# Minibinder design against an HTH-type transcriptional regulator

The site on this HTH-type transcriptional regulator poses a mixed chemical problem. Its helices display leucine, valine, methionine and tryptophan among charged and polar residues, so a binder must cover oily surface without cutting unpartnered charges off from water. All structures and binding effects here are model predictions, and experiments could show something different.

Target sequence: MEYQEAKEKFISTWGSLGSLWGINKAMAQIQALLFISTHPLSMEDIMEDLKISRGNTSMNLRQLMDWGIVTKVLISGERKEFFTTEKDVQELARTVAKERSRREIRPVIKVLEEVSTIKDDGTEKTKELIKQTKALNQLTQDLDTLMNKMVNQKQNWLTKSVLKLMT

Starting binder, three helices and 84 residues: SEAERLAAEVRRLERALRRQINDLGAYMDETAAKIEAIEDPEERARYMREYSVGYVFGEGGLLDRQGVIFDTFHELLAAVARSQ

Folding the sequences together gives this model.
Amino acid sequence: MEYQEAKEKFISTWGSLGSLWGINKAMAQIQALLFISTHPLSMEDIMEDLKISRGNTSMNLRQLMDWGIVTKVLISGERKEFFTTEKDVQELARTVAKERSRREIRPVIKVLEEVSTIKDDGTEKTKELIKQTKALNQLTQDLDTLMNKMVNQKQNWLTKSVLKLMT
Amino acid sequence: SEAERLAAEVRRLERALRRQINDLGAYMDETAAKIEAIEDPEERARYMREYSVGYVFGEGGLLDRQGVIFDTFHELLAAVARSQ
């Protein structure tokens, strides 16, 4: 298989897998291109290679930087902004898993904390809401704790006991 | 009744979530066992390098399984809300 064919296959495949990790196809394709590149790329390089608009490229780069998997790089003597990605697969995996967990759990925690400030007016409706909110908050906190322990322990790639962590 | 149906759905989702968490644990244990069975350090390192991308990023891998757990978690939250 020739290099250009292999590159196109990798980017296409990575793009199709992105939804499994909680990122969109364009984000995954941009990350794949940066991952295989031997040097940082400008926004124009990315636009030309992937055939995507400046707006689409800019939006997805901001999201990738928010996820912590792409960083902006300043090159001496260059006015353009350049971008690169984490090249260590294990660190990339930790960052993606951690950010996915944060995005899935943190909004739920915020809502449950806001609801928990409800004044108990003595009605059965209010008492039941308070009870269920506390139960959901505990479940959400336990899940958050478990996911963080799973993601941050290096042994999780070679050895693990998720059940042990839950007991 | 509608109340009974909703309660059953909550219980079903709780069991599914526990099963998915257990399945993730088993998947990690199985992978660790395969790696530990490789005696040659160079062969072990090559295996880890070649299979870590699929193990983590592939279909049925760690990140996919994490997403399935979160999908079930959100379904459970919605089912509990409906049971109000």

Each variant is made from the parent, the best design so far, and compared with it. Mutated positions belong to the binder, and target residues are labelled as such.

Variant 1. The mutations are I to L at position 69, D to M at 71 and V to I at 80, all in helix 3. I69 rests on target M147, V80 meets target L136, and D71 has no lasting partner. Grafting these onto the parent leaves its predicted grip about the same, and the parent stays. The binder shifts, L69 only grazes the target, I80 keeps the old contact and M71 finds none. Gains and losses along helix 1 may cancel out.

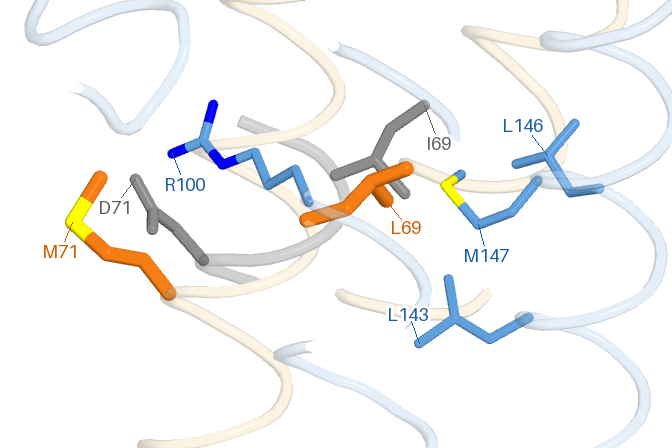
I to L at position 69 and D to M at 71 with target R100, L143, L146 and M147, showing old side chains in gray, new ones in orange and target residues in blue. Throughout, dashed lines are the polar contacts of just the one model drawn; the text counts only contacts that most of the models share.

Variant 2. E to L at position 36 (helix 1) accompanies M to L at 48 (helix 2). E36 has no stable contact, and M48 brushes target L158. Predicted binding shows no real movement, so neither is kept. L36 reaches target S161 and L165 while L48 sits free, suggesting that extra contact need not bring a net benefit.

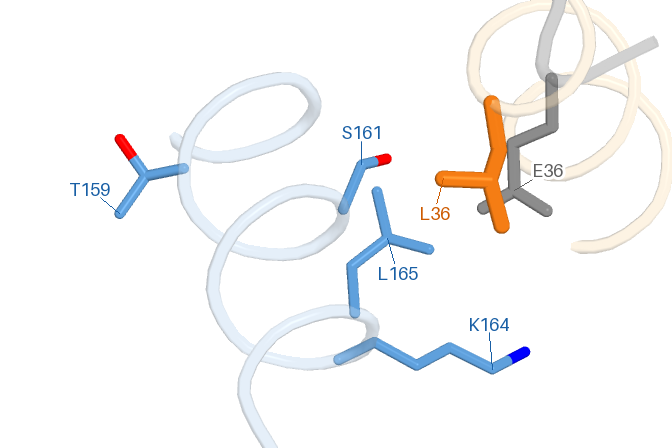
E to L at position 36, with target T159, S161, K164 and L165.

Variant 3. Helix 3 takes H to L at position 74, V to I at 80 and A to R at 81. H74 hydrogen-bonds to target E104, V80 touches target L136, and A81 is unengaged. The result is a large loss in predicted affinity, and the parent stays. No reliable binding geometry emerges. Since I80 is tolerated in variant 1, suspicion falls on the other two, especially on leucine, which cannot supply the histidine's hydrogen bond.

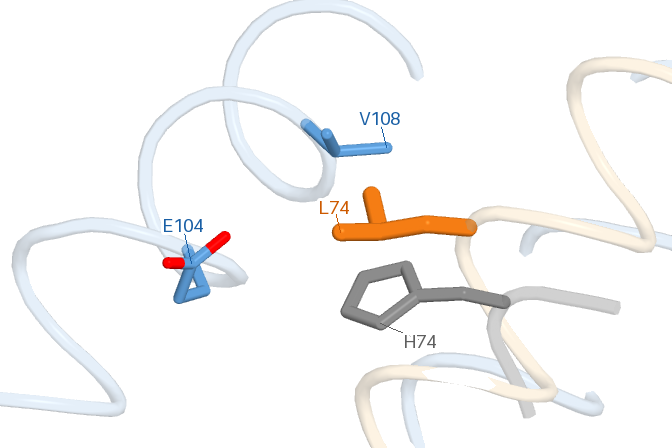
H to L at position 74, with target E104 and V108.

Variant 4. L to F at position 24 and G to A at 25 (helix 1) join L to R at 63 (helix 3). L24 contacts target M150, G25 skims target K160, and L63 lies against target W21, V96 and A97. Taken together, these appear to favor modelled binding strongly, and the variant becomes the parent. F24 spans target L146 and M150, A25 makes only light contact, and R63 lies along target L17, L20 and W21. The binder shifts, bringing helix 1 onto target L139. The larger ring and arginine's long hydrocarbon stem may both improve coverage, but the credit cannot be divided here.

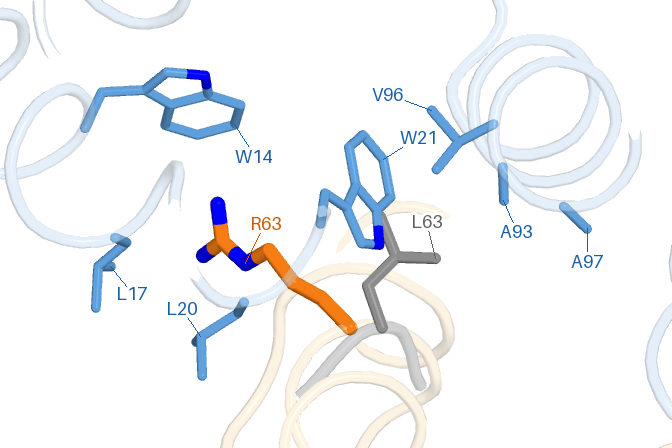
L to R at position 63, with target residues including L17, L20, W21 and V96.

Variant 5. I to M at position 21 (helix 1) is paired with Q to L at 84, the chain's end. I21 sits against target D142, L143 and L146, and Q84 hydrogen-bonds to target Q132. Adding the pair greatly loosens the predicted grip, and both are dropped. M21 adds target L139, L84 touches target L129 and Q132 without the hydrogen bond, and helix 2 loses contacts with target V89 and Q90. These losses may outweigh the added packing.

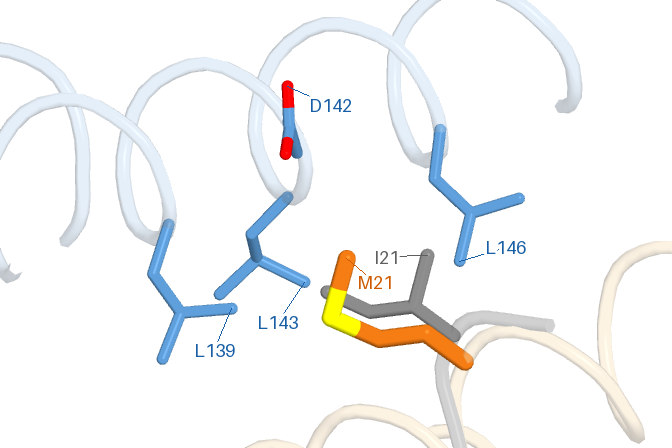
I to M at position 21, with target L139, D142, L143 and L146.

Variant 6. Helix 1 takes R to Q at position 18, I to M at 21 and I to V at 35. R18 touches target L139 and forms a salt bridge with target D142, which I21 also contacts. I35 has no steady partner. Predicted binding moves sharply downward, and the parent stays. In a shifted complex, Q18 only grazes target L139, M21 reaches that residue, and V35 meets target W157. Losing the charge pair is one plausible cost.

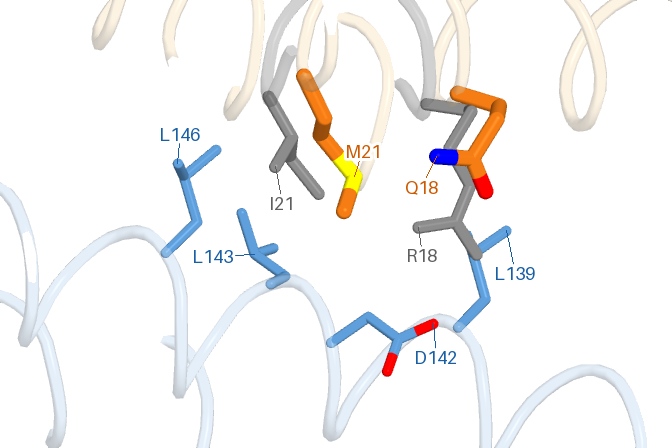
I to M at position 21 and R to Q at 18, with target L139, D142, L143 and L146.

Variant 7. The mutations are E to Q at position 14 and I to M at 21 (helix 1), plus E to Q at 75 (helix 3). E14 touches target L139, I21 covers target D142, L143 and L146, and E75 is free. Computed affinity falls steeply, so none is retained. All three positions keep their contacts or lack of them, although helix 2 loses several, including a hydrogen bond to target Q153. The local contacts do not explain the loss.

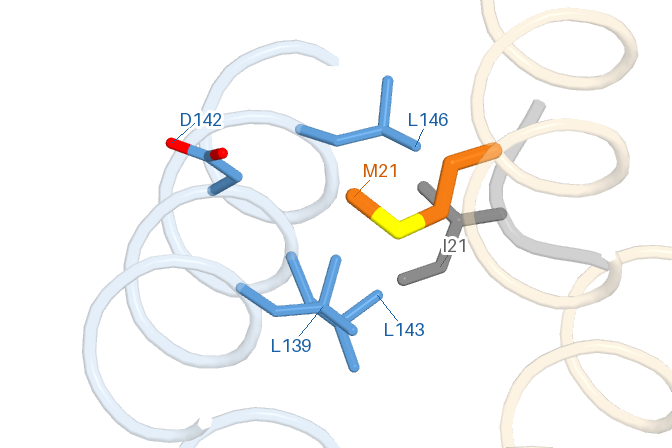
I to M at position 21, beside target L139, D142, L143 and L146.

Variant 8. E to Q at position 14 comes with Q to M at 66 (helix 3). E14 rests on target L139, and Q66 hydrogen-bonds to target R100. The pair appears to favor predicted binding, and both pass into the new parent. Q14 keeps its contact, while M66 nestles among target W21, V96, A97, R100, M147 and M150. A flexible nonpolar chain filling this largely oily pocket is the likely reason, although that mutation is not tested alone.

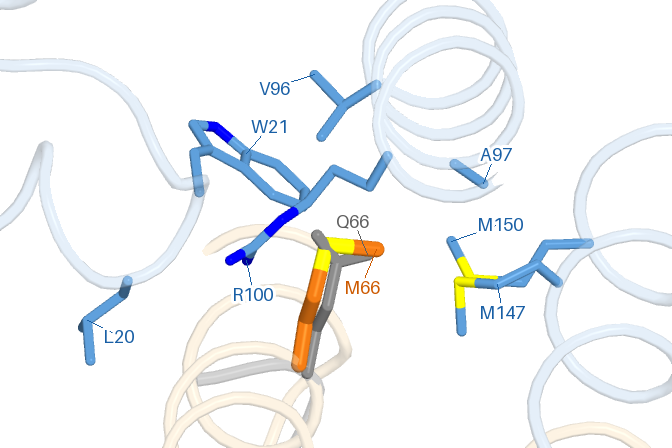
Q to M at position 66, with target residues including W21, V96, R100, M147 and M150.

Variant 9. This combines I to V at position 35, S to D at 52 (helix 2) and I to L at 69. In this parent, I35 touches target W157, S52 hydrogen-bonds to target Q90, and I69 meets target L143. Grafting them on leaves the expected grip essentially unchanged, and the parent stays. Each replacement preserves those contacts. D52 also reaches target V89, but repulsion from nearby target D88 may offset any benefit.

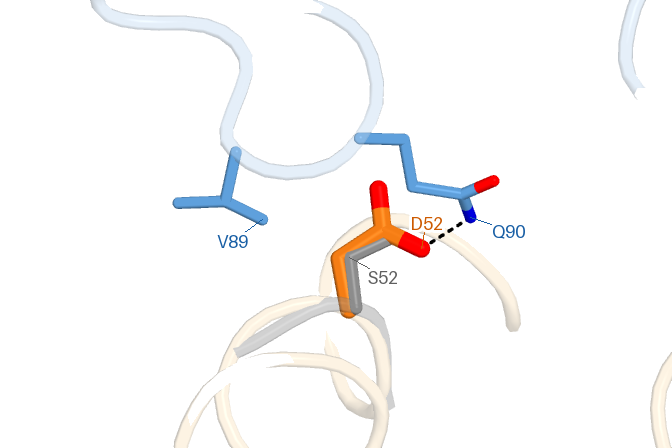
S to D at position 52, with target V89 and Q90.

Variant 10. The mutations are R to L at position 18 and A to I at 32 (helix 1), with F to I at 70 (helix 3). R18 pairs with target D142, A32 touches target W157, and F70 lies among target R100, E104, I105 and M147. The direction of predicted binding is steeply downward, and the set is discarded. The binder cannot be placed with confidence. A lost salt bridge, crowding at 32 or the missing ring could each contribute.

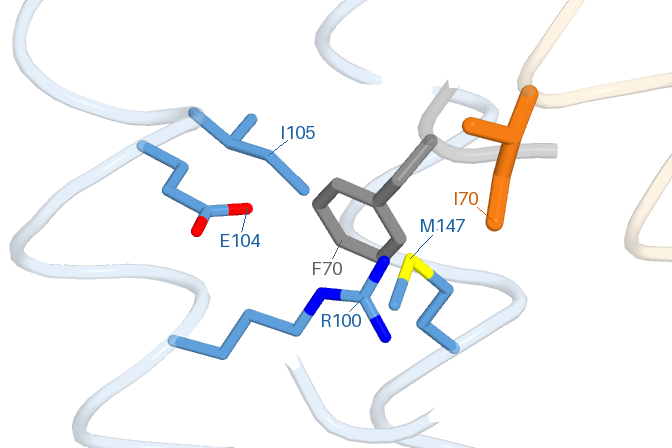
F to I at position 70, with target R100, E104, I105 and M147.

Variant 11. F to W at position 24 and M to H at 28 (helix 1) join F to I at 73 (helix 3). F24 covers target L146 and M150, M28 meets target K149, M150 and Q153, and F73 contacts target V108, T140 and L143. The variant shows a large loss in computed affinity and is set aside. Its placement is too uncertain to read contacts from. Reshaping three packed side chains at once may spoil the fit.

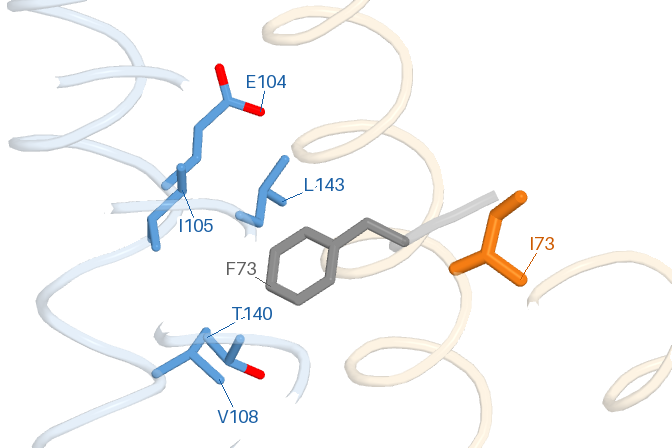
F to I at position 73, overlaid on the parent's pose, with target residues including V108, T140 and L143.

Variant 12. R to N at position 18 accompanies M to Y at 66. R18 bridges to target D142, and M66 fills the pocket between target W21 and M147. Together they appear to disfavor modelled binding heavily, and the parent stays. No dependable complex results. Asparagine lacks the charge for a salt bridge, and tyrosine's rigid ring may be too bulky for the pocket.

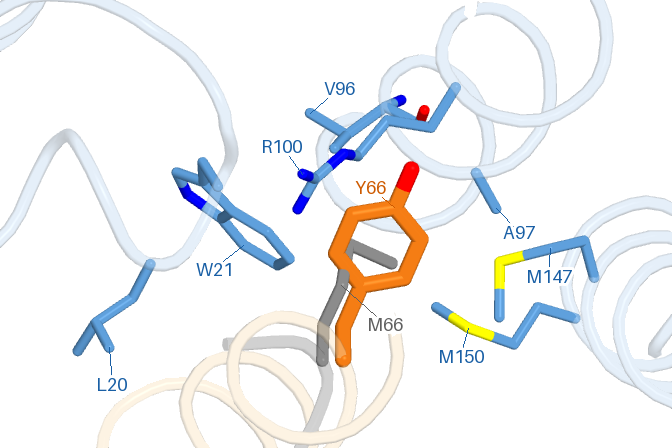
M to Y at position 66, overlaid on the parent's pose, with target residues including W21, V96, M147 and M150.

Variant 13. M to L at position 48 is paired with M to I at 66. M48 now rests on target W157, and M66 occupies its pocket. Introducing both loosens the predicted grip markedly, so neither is kept. L48 holds its contact, but I66 retains only target M150. The shorter, branched isoleucine probably lacks the reach, suggesting that being nonpolar is not enough here.

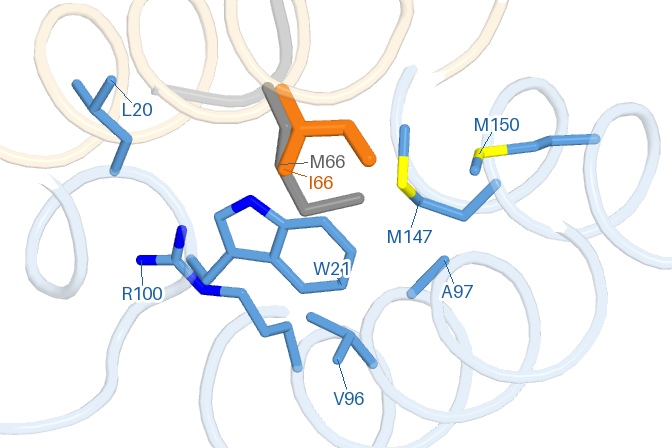
M to I at position 66, with target residues including W21, V96, M147 and M150.

Variant 14. I to M at position 21 comes with R to L at 63, which restores the starting residue. I21 contacts target D142, L143 and L146, and R63 lines target L17, L20 and W21. Predicted binding moves downward, and the parent stays. M21 adds target L139, while L63 trades target L17 and L20 for A93 and V96. Binder V56 and M66 both lose target W21. Arginine may support that packing, but every variant with M21 also loses, so either mutation could be responsible.

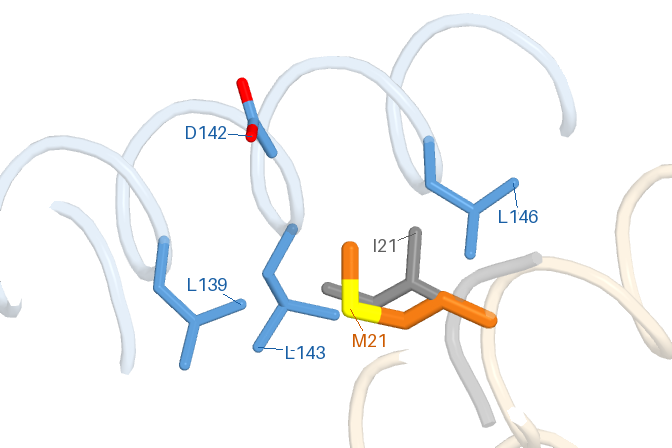
I to M at position 21, near target L139, D142, L143 and L146.

Variant 15. V to M at position 53 and Y to Q at 55 (helix 2) join L to I at 62 (helix 3). V53 touches target V89, Y55 hydrogen-bonds to target Q153, and L62 meets target M150. Expected affinity drops sharply, and the set is rejected. With no trustworthy geometry, the cause is unresolved.

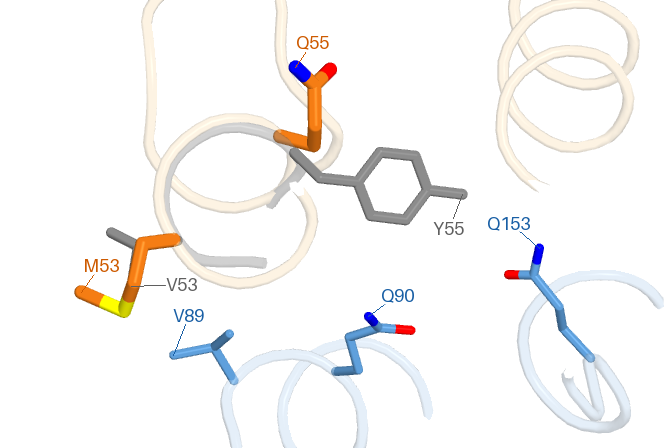
V to M at position 53 and Y to Q at 55, overlaid on the parent's pose, with target V89, Q90 and Q153.

Variant 16. The mutations are Q to R at position 14, I to R at 21 and F to Y at 70. Q14 touches target L139, I21 covers target D142, L143 and L146, and F70 contacts target R100, E104, I105 and M147. As a group they appear to disfavor predicted binding strongly, and the parent stays. The binder shifts, R14 hydrogen-bonds to target Q132, and R21 rests on target L139 and L143. Y70 loses target R100 and I105, and binder R18 loses its salt bridge. A charge among leucines and an added hydroxyl may both disturb the fit.

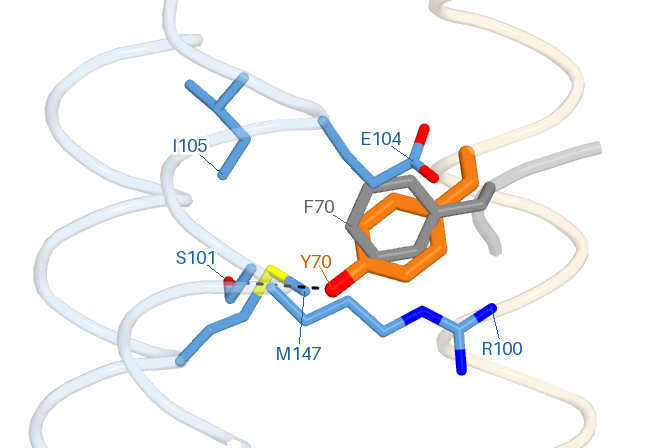
F to Y at position 70, with target R100, S101, E104, I105 and M147.

The best design overall is variant 8, predicted to bind far better than the start. It carries E to Q at position 14, L to F at 24, G to A at 25, L to R at 63 and Q to M at 66.

Final sequence: SEAERLAAEVRRLQRALRRQINDFAAYMDETAAKIEAIEDPEERARYMREYSVGYVFGEGGLRDRMGVIFDTFHELLAAVARSQ

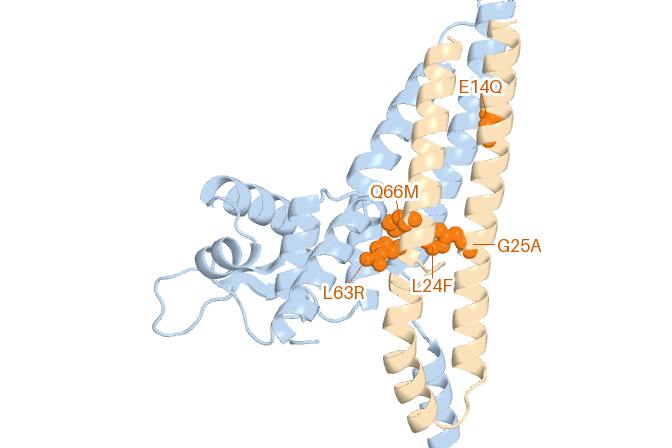
The whole final complex, with the target in pale blue, the binder in pale orange and side chains that differ from the start as orange spheres.

The predictions favor a closely fitted nonpolar interface supported by polar pairs, though each positional preference is inferred from grouped mutations. On helix 1, they favor a positive R18 opposite target D142, branched I21 against target L143 and L146, and aromatic F24 over target L146 and M150. Helix 2 supplies nonpolar V53, V56 and F57 around target V89, and a hydrogen bond from Y55 to target Q153. On helix 3, they favor long R63 beside target L20 and W21, flexible M66 in the pocket, phenyl rings at 70 and 73, and hydrogen-bonding H74 facing target E104. Conservative swaps at binder positions 35, 69 and 80 appear tolerated. The predictions argue against methionine or arginine at 21, isoleucine or tyrosine at 66, replacing the packed phenylalanines, and removing the polar partners of target D142 and E104.